# Reshaping a minibinder's interface with a bacterial phosphatase

The target was a dual specificity protein phosphatase family protein from Betaproteobacteria, or possibly one domain of it.

Target sequence: MSLKTVIFMGRIEAEAEPARSDWAVISLSEWGSETAKLKDGWYAVLRQEFHDIDQEMPDEPYVLFSEDQAREMIRFVETVEANGIDGILVHCRAGISRSAAVAKWIAGRYDLPFPEGYSLYNKHVFRVLLSAENL

Starting binder: DPYAETPEWIKFAHERVIESIALDFRDRGLINLSDEEIEELRDEIAAAMVDNGLSYDEVFDRVAERLGSEDLARRFLRRLKFILGRAQ

Structure prediction before any mutation:
Amino acid sequence: MSLKTVIFMGRIEAEAEPARSDWAVISLSEWGSETAKLKDGWYAVLRQEFHDIDQEMPDEPYVLFSEDQAREMIRFVETVEANGIDGILVHCRAGISRSAAVAKWIAGRYDLPFPEGYSLYNKHVFRVLLSAENL
Amino acid sequence: DPYAETPEWIKFAHERVIESIALDFRDRGLINLSDEEIEELRDEIAAAMVDNGLSYDEVFDRVAERLGSEDLARRFLRRLKFILGRAQ
Repeated sequence: MSLKTVIFMGRIEAEAEPARSDWAVISLSEWGSETAKLKDGWYAVLRQEFHDIDQEMPDEPYVLFSEDQAREMIRFVETVEANGIDGILVHCRAGISRSAAVAKWIAGRYDLPFPEGYSLYNKHVFRVLLSAENL
Repeated sequence: DPYAETPEWIKFAHERVIESIALDFRDRGLINLSDEEIEELRDEIAAAMVDNGLSYDEVFDRVAERLGSEDLARRFLRRLKFILGRAQ
């Protein structure tokens, strides 16, 4: 049994999405912001908080995606895949950069479709996931 | 392909990211803009950049006027550039 689908979207769309008991959600928010109000009934939900940046900005209170967050995310994805779920929904606030990077990593890991030529994914998030998956 | 980077999707991406940064600035207490004012900022700057091809430098004064500060405009546009400009 293998994972069949990964999609990414914004918070507004994810909150409206009817829950699917054979799908997991990765819910990304900004640090200190209100989390997404997802419908009840998803197989599992991982929640993480980090900003949509690709390097430290010392004069701003932004939180960069970390190796610890990457390892937690990889364990989550491996666990839900091992339990035979059909799909993973990834969302962030805008649905453009952070969630796309995670979805791109999942798609590459499990040989799933990802939009050819999509260039707006957060490069730091993607690189950290690639680095961490080999540990 | 619903994620193809058509002109329409690129404009949508600009709108979503602009709004997201403005909401974060408001959550942090840096600006007082209402939801309507954030929507107006979003629509104006996305159209200027995508429909009219204006650069970050060319939209600076408009952003500064709407945010009420050149410092806030600089910080806003730096973040926008990191998110969207890395694709270019």

Every structure and binding outcome here came from computation, not experiment.

## Helix 1 beside target Arg93 and Ile96

What p.Arg16Leu + p.Asp24Glu + p.Phe25Met did, basically, was reduce predicted binding sharply. No reliable complex emerged. Binder Arg16 had paired with target Glu13 and hydrogen-bonded to the target backbone at Arg93 and Ala94, which a leucine side chain cannot do. That seemed the likeliest cause, since binder Asp24 and Phe25 had only grazed the target. The starting binder remained the template, the best design so far and the basis for the next.

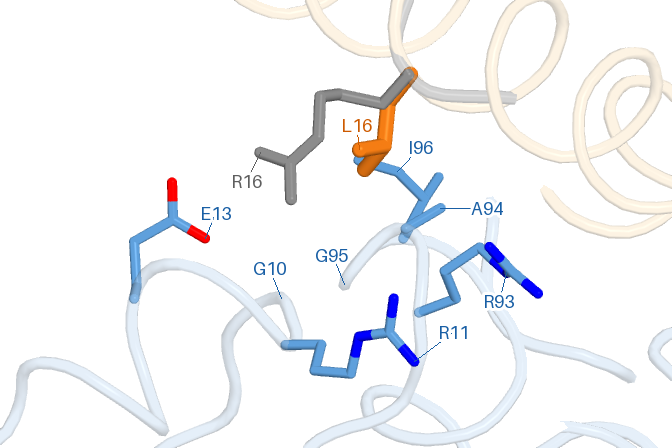
The p.Arg16Leu substitution laid onto the template's pose near target Glu13, Arg93 and Ala94, with the old side chain gray, the new orange and the target blue. In every panel, a dashed line is a polar contact in that particular model; a bond that most other predictions lack is treated as absent in the text.

It seemed that p.Val17Met + p.Phe25Tyr, when placed in the template, was inconsequential for predicted binding. The longer binder Met17 kept target Ile96 and reached target Asp52, while binder Tyr25 stayed marginal. Elsewhere, binder Arg86 and Ala87 lost target Asp54 and Leu120, respectively, perhaps offsetting that gain. Neither substitution was kept.

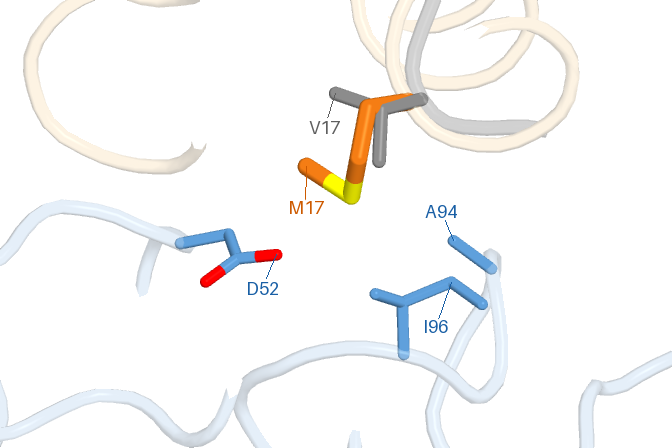
The p.Val17Met substitution near target Asp52, Ala94 and Ile96.

In the p.Asp1His + p.Val17Glu + p.Asp24Tyr design, the modelled bond with the target was far weaker than in the template. The binder could not be placed with confidence. Its Val17 had rested against target Ile96, a hydrophobic neighbor that probably suited a charged glutamate poorly, though the other substitutions may have contributed.

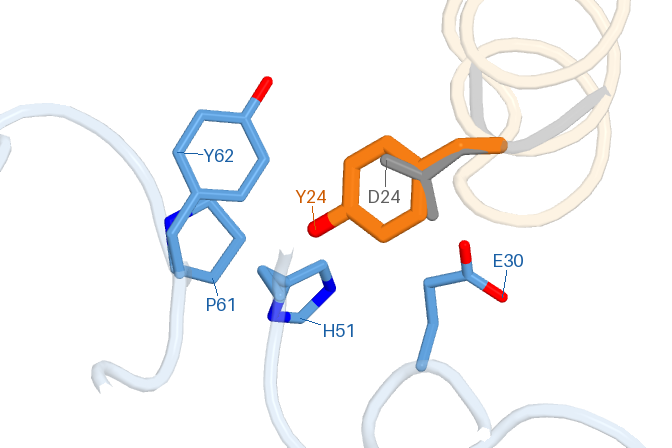
The p.Asp24Tyr substitution laid onto the template's pose near target His51 and Tyr62.

In the p.Leu23Tyr + p.Asp27Glu + p.Gly53Lys design, predicted recognition of the target was better. Binder Glu27, a methylene longer than aspartate, kept the salt bridge to target Arg93 and added a hydrogen bond to target Ser33. That reach was a plausible but unproven explanation, as binder Tyr23 only brushed the target and binder Lys53 made no lasting contact. This design became the template.

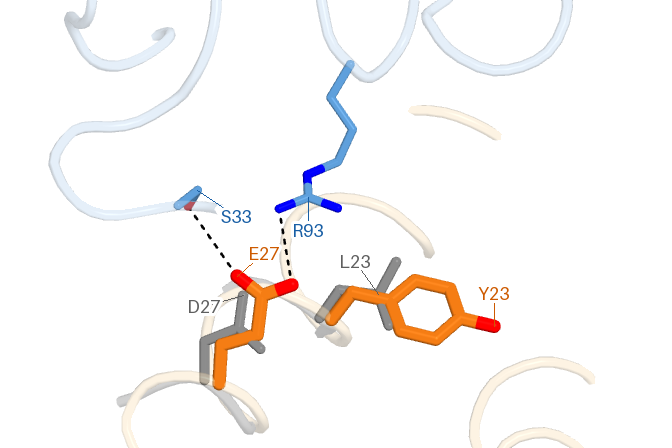
The p.Asp27Glu and p.Leu23Tyr substitutions near target Ser33 and Arg93.

## Helices 1 and 4 and the target's acidic loop

What p.Ala13Ile + p.Val17Ile + p.Arg78Met did was greatly lower computed binding. Both isoleucines touched target Ile96, and binder Ile13 also reached target Leu120. However, binder Met78 largely withdrew from target Met57, and binder Glu5 lost its hold on target Tyr118 and Ser119. The added bulk may have displaced the binder's N-terminal loop.

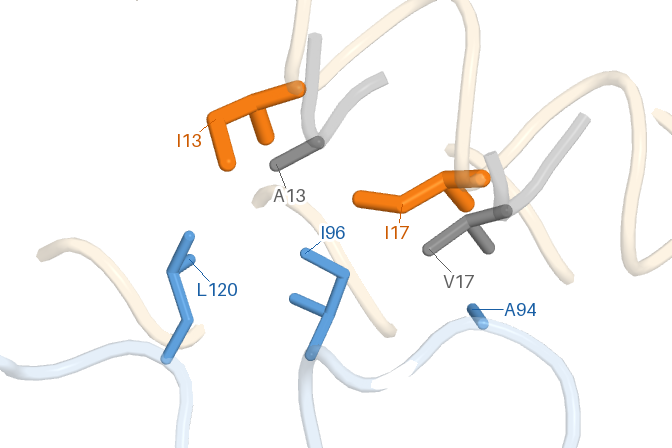
The p.Ala13Ile and p.Val17Ile substitutions near target Ile96 and Leu120.

Placed in the template, p.Arg75Tyr + p.Arg78Leu appeared highly unfavorable to predicted binding. No dependable pose was found. Binder Arg75 had formed a salt bridge with target Glu60, and binder Arg78 had lain against target Met57. Removing both positive charges probably made helix 4 a poorer match for this acidic loop.

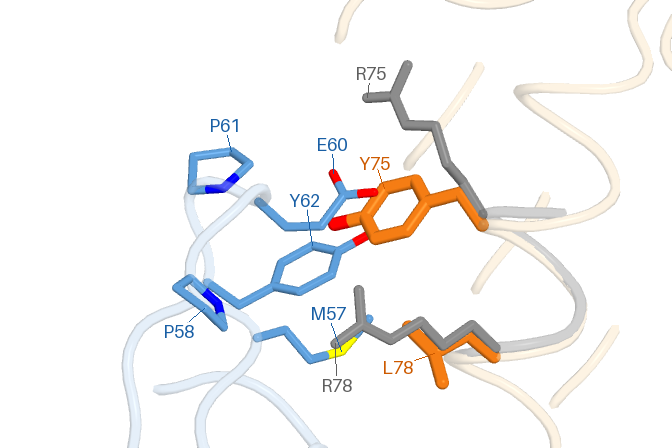
The p.Arg75Tyr and p.Arg78Leu substitutions laid onto the template's pose near target Met57 and Glu60.

With p.Arg16Ile + p.Val17Trp + p.Arg79Lys, the expected bond with the target was much weaker than the template's. Binder Ile16 retained nonpolar contacts but lost the salt bridge to target Glu13 and the hydrogen bond to target Ala94. Binder Trp17 reached target Leu120, while binder Lys79 gave up polar links to target Asp52 and Tyr62. Extra hydrophobic contact apparently could not replace the lost polar interactions.

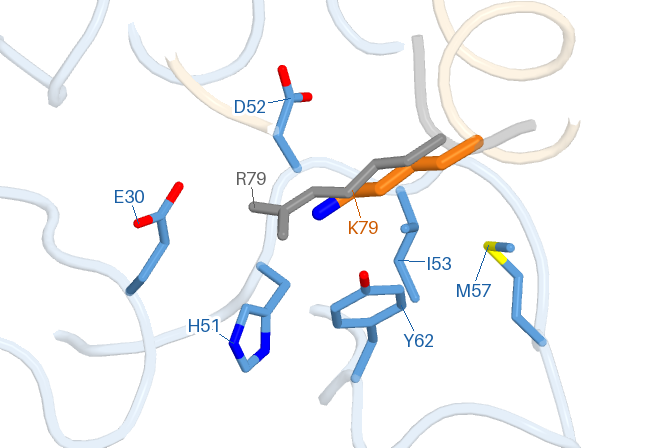
The p.Arg79Lys substitution near target Asp52, Met57 and Tyr62.

In the p.Ser20Asp + p.Arg79Lys + p.Phe82Ile design, modelled recognition of the target improved. Binder Asp20 formed a salt bridge with target Arg93, despite lying near the like-charged target Glu30. Binder Lys79 again lost target Asp52, and the smaller binder Ile82 kept target Met57 but left Gln55. Meanwhile, binder Arg86 paired with target Asp52, and binder Arg78 with target Asp59 and Glu60. Better charge pairing overall may explain the gain, and all three substitutions entered the template.

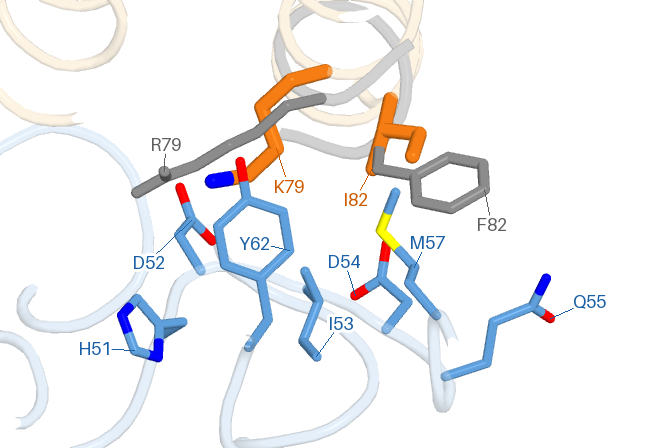
The p.Arg79Lys and p.Phe82Ile substitutions near target Ile53, Met57 and Tyr62.

The effect of p.Trp9Val + p.Arg78Asn + p.Ile82Lys was a steep fall in predicted binding. The complex was too uncertain to interpret, leaving the old contacts as clues. Valine was probably too small to cover target Ile96, Tyr118 and Leu120 as binder Trp9 had. Asparagine lacked the charge that paired with target Asp59 and Glu60, and lysine put a charge where isoleucine had met target Met57.

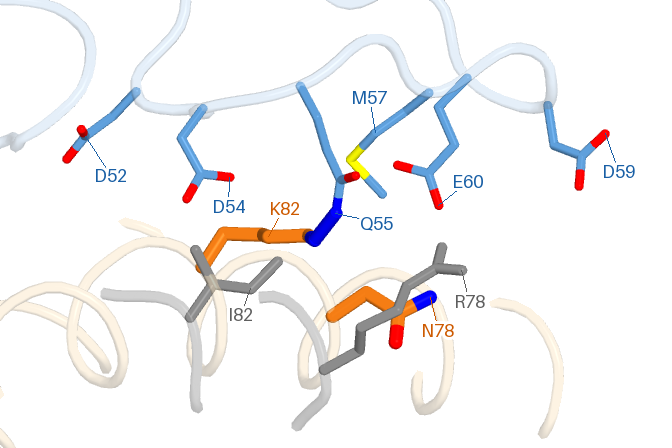
The p.Ile82Lys and p.Arg78Asn substitutions near target Met57, Asp59 and Glu60.

## The binder's N-terminal region beside target Ser119

It seemed that p.Glu5His + p.Asp24Gln + p.Arg75Tyr was strongly unfavorable to computed binding. No convincing arrangement emerged. In the template, binder Glu5 had hydrogen-bonded to target Ser119, binder Asp24 to target Tyr62, and binder Arg75 had paired with target Glu60. With separate patches altered together, the loss could not be assigned to any one.

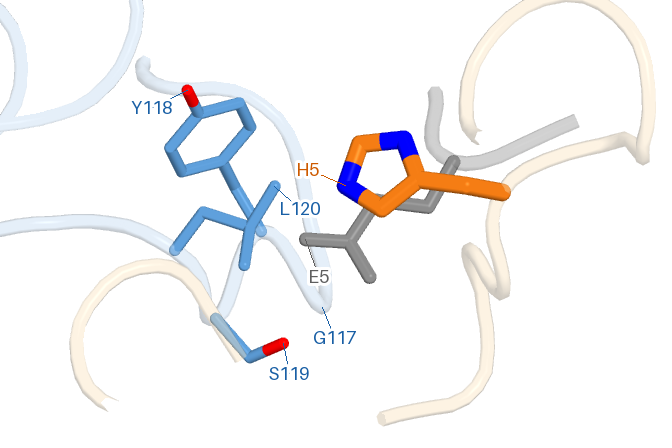
The p.Glu5His substitution laid onto the template's pose near target Tyr118 and Ser119.

In the p.Glu5Tyr + p.Trp9Phe design, the predicted bond with the target was stronger than in the template. Binder Tyr5 preserved hydrogen bonding to target Ser119, extended it to the backbone of target Leu120, and lay against that leucine and target Tyr118. The smaller binder Phe9 kept both of these neighbors but released target Ile96. The rings may have shared this surface more comfortably, and both were carried forward.

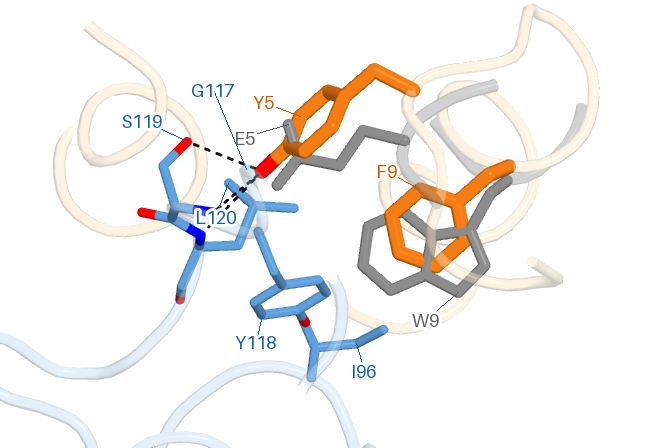
The p.Glu5Tyr and p.Trp9Phe substitutions near target Tyr118, Ser119 and Leu120.

## The interface edges and the surroundings of target Tyr62

In the p.Glu19Ala + p.Ala87Ser design, computed recognition of the target was essentially unchanged. Binder position 19 had no persistent contact before or after, and binder Ser87 touched target Leu120 as alanine had, suggesting that either small side chain fitted. The template stayed as it was.

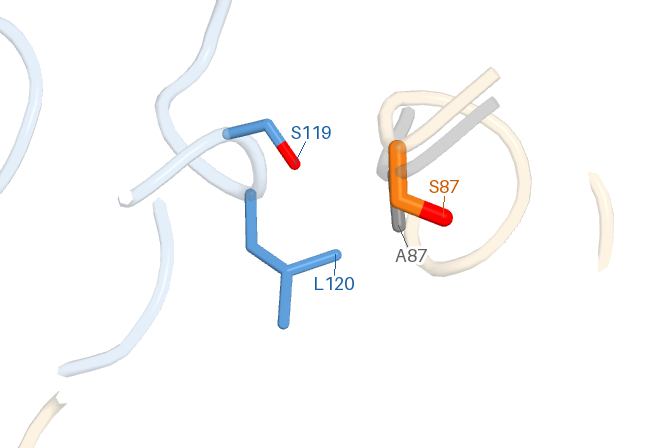
The p.Ala87Ser substitution near target Ser119 and Leu120.

What p.Arg75Phe + p.Lys79Tyr did was cut predicted binding severely. The binder's placement became uncertain. Phenylalanine could not reproduce binder Arg75's salt bridge to target Glu60, and tyrosine may have crowded target Tyr62, where binder Lys79 had rested. Once more, helix 4 had lost positive charge opposite an acidic surface.

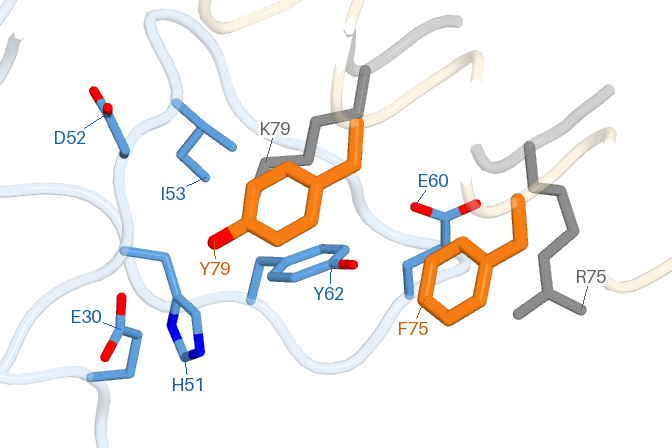
The p.Lys79Tyr and p.Arg75Phe substitutions near target Glu60 and Tyr62.

Introduced into the template, p.Asp1Asn + p.Glu19Ala + p.Arg62Phe appeared to make little difference to modelled binding. Binder position 1 lost only a glancing touch on target Pro115, and binder positions 19 and 62 stayed out of steady contact. These sites probably contributed little, and the substitutions were not retained.

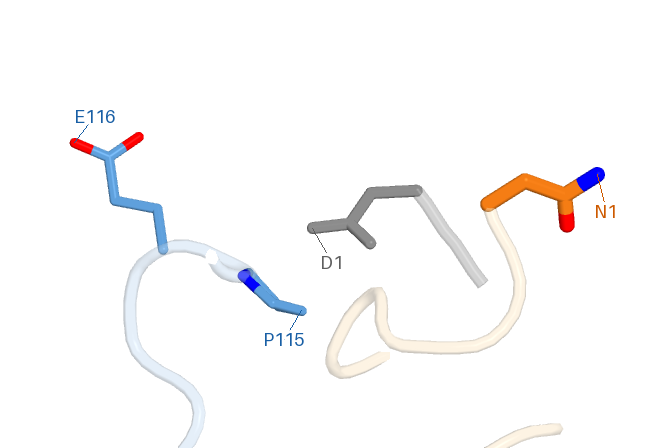
The p.Asp1Asn substitution near target Pro115 and Glu116.

With p.Arg28Lys + p.Arg86Trp + p.Ala87Lys, the bond with the target was predicted to be far weaker than the template's. No trustworthy pose remained. Binder Arg86 had paired with target Asp52 and Asp54 and hydrogen-bonded to target Ser97, a network tryptophan was unlikely to sustain. Binder Lys28 kept its charge but perhaps not arginine's fit to target Glu60, Pro61 and Tyr62, while binder Lys87 may have crowded target Leu120.

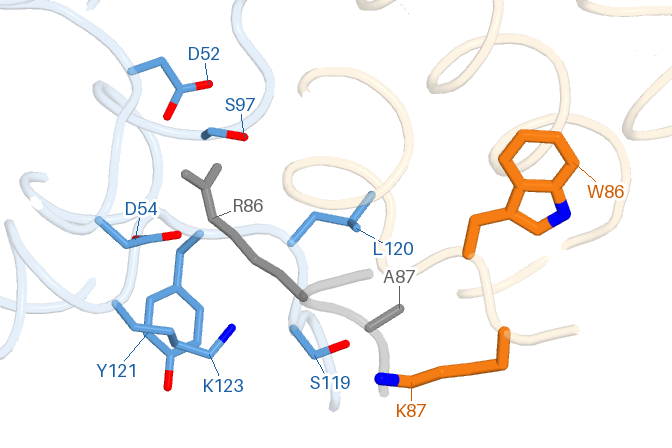
The p.Arg86Trp and p.Ala87Lys substitutions laid onto the template's pose near target Asp52, Asp54 and Leu120.

In the p.Asp24Phe + p.Glu27Ser design, predicted recognition of the target was much poorer. Binder Phe24 lay against target His51 and Tyr62 but lost the hydrogen bond to the latter. The short binder Ser27 reached neither target Ser33 nor Arg93. Binder Arg28 also lost its polar links to target Glu60 and Tyr62, suggesting that these neighboring interactions supported one another.

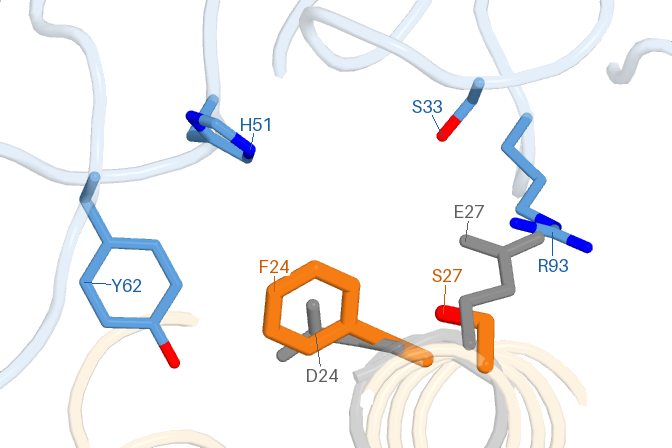
The p.Asp24Phe and p.Glu27Ser substitutions near target Ser33, His51, Tyr62 and Arg93.

## The whole interface

The best design carried p.Glu5Tyr + p.Trp9Phe + p.Ser20Asp + p.Leu23Tyr + p.Asp27Glu + p.Gly53Lys + p.Arg79Lys + p.Phe82Ile. Its predicted binding was far better than the starting binder's, and its interface was modelled with confidence.

Final binder: DPYAYTPEFIKFAHERVIEDIAYDFRERGLINLSDEEIEELRDEIAAAMVDNKLSYDEVFDRVAERLGSEDLARRFLRKLKIILGRAQ

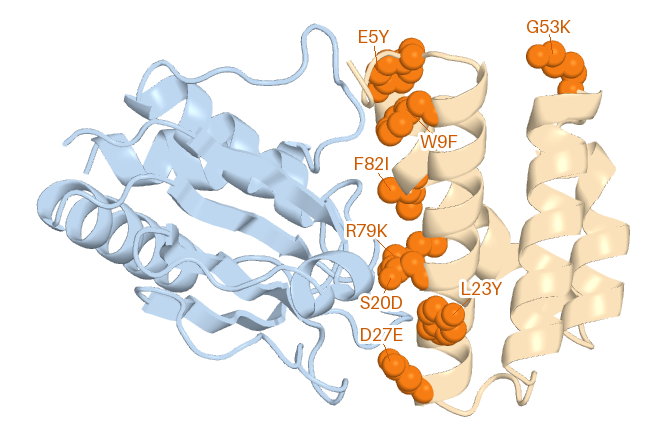
The final complex, with the target pale blue, the binder pale orange and side chains differing from the start as orange spheres.

The predictions favored a hydrophobic patch supported by matched charges. Aromatic binder residues Tyr3, Tyr5 and Phe9 gathered around target Tyr118, while binder Phe12 and a modest nonpolar residue at position 17 covered target Ile96.

Along helix 1, they favored binder Arg16 facing target Glu13, acidic residues at positions 20 and 27 facing target Arg93, and binder Asp24 and Arg28 hydrogen-bonding to target Tyr62. Along helix 4, they favored arginines at positions 75, 78 and 86 opposite target Asp52, Asp54, Asp59 and Glu60. A basic residue at binder position 79, a hydrophobic one at 82 and a small one at 87 completed that face.

The predictions disfavored designs that traded these salt bridges for hydrophobic bulk, shortened binder Glu27 to serine, or put charges at binder positions 17 and 82. Because every design combined substitutions, each of these preferences remained an inference from groups of changes.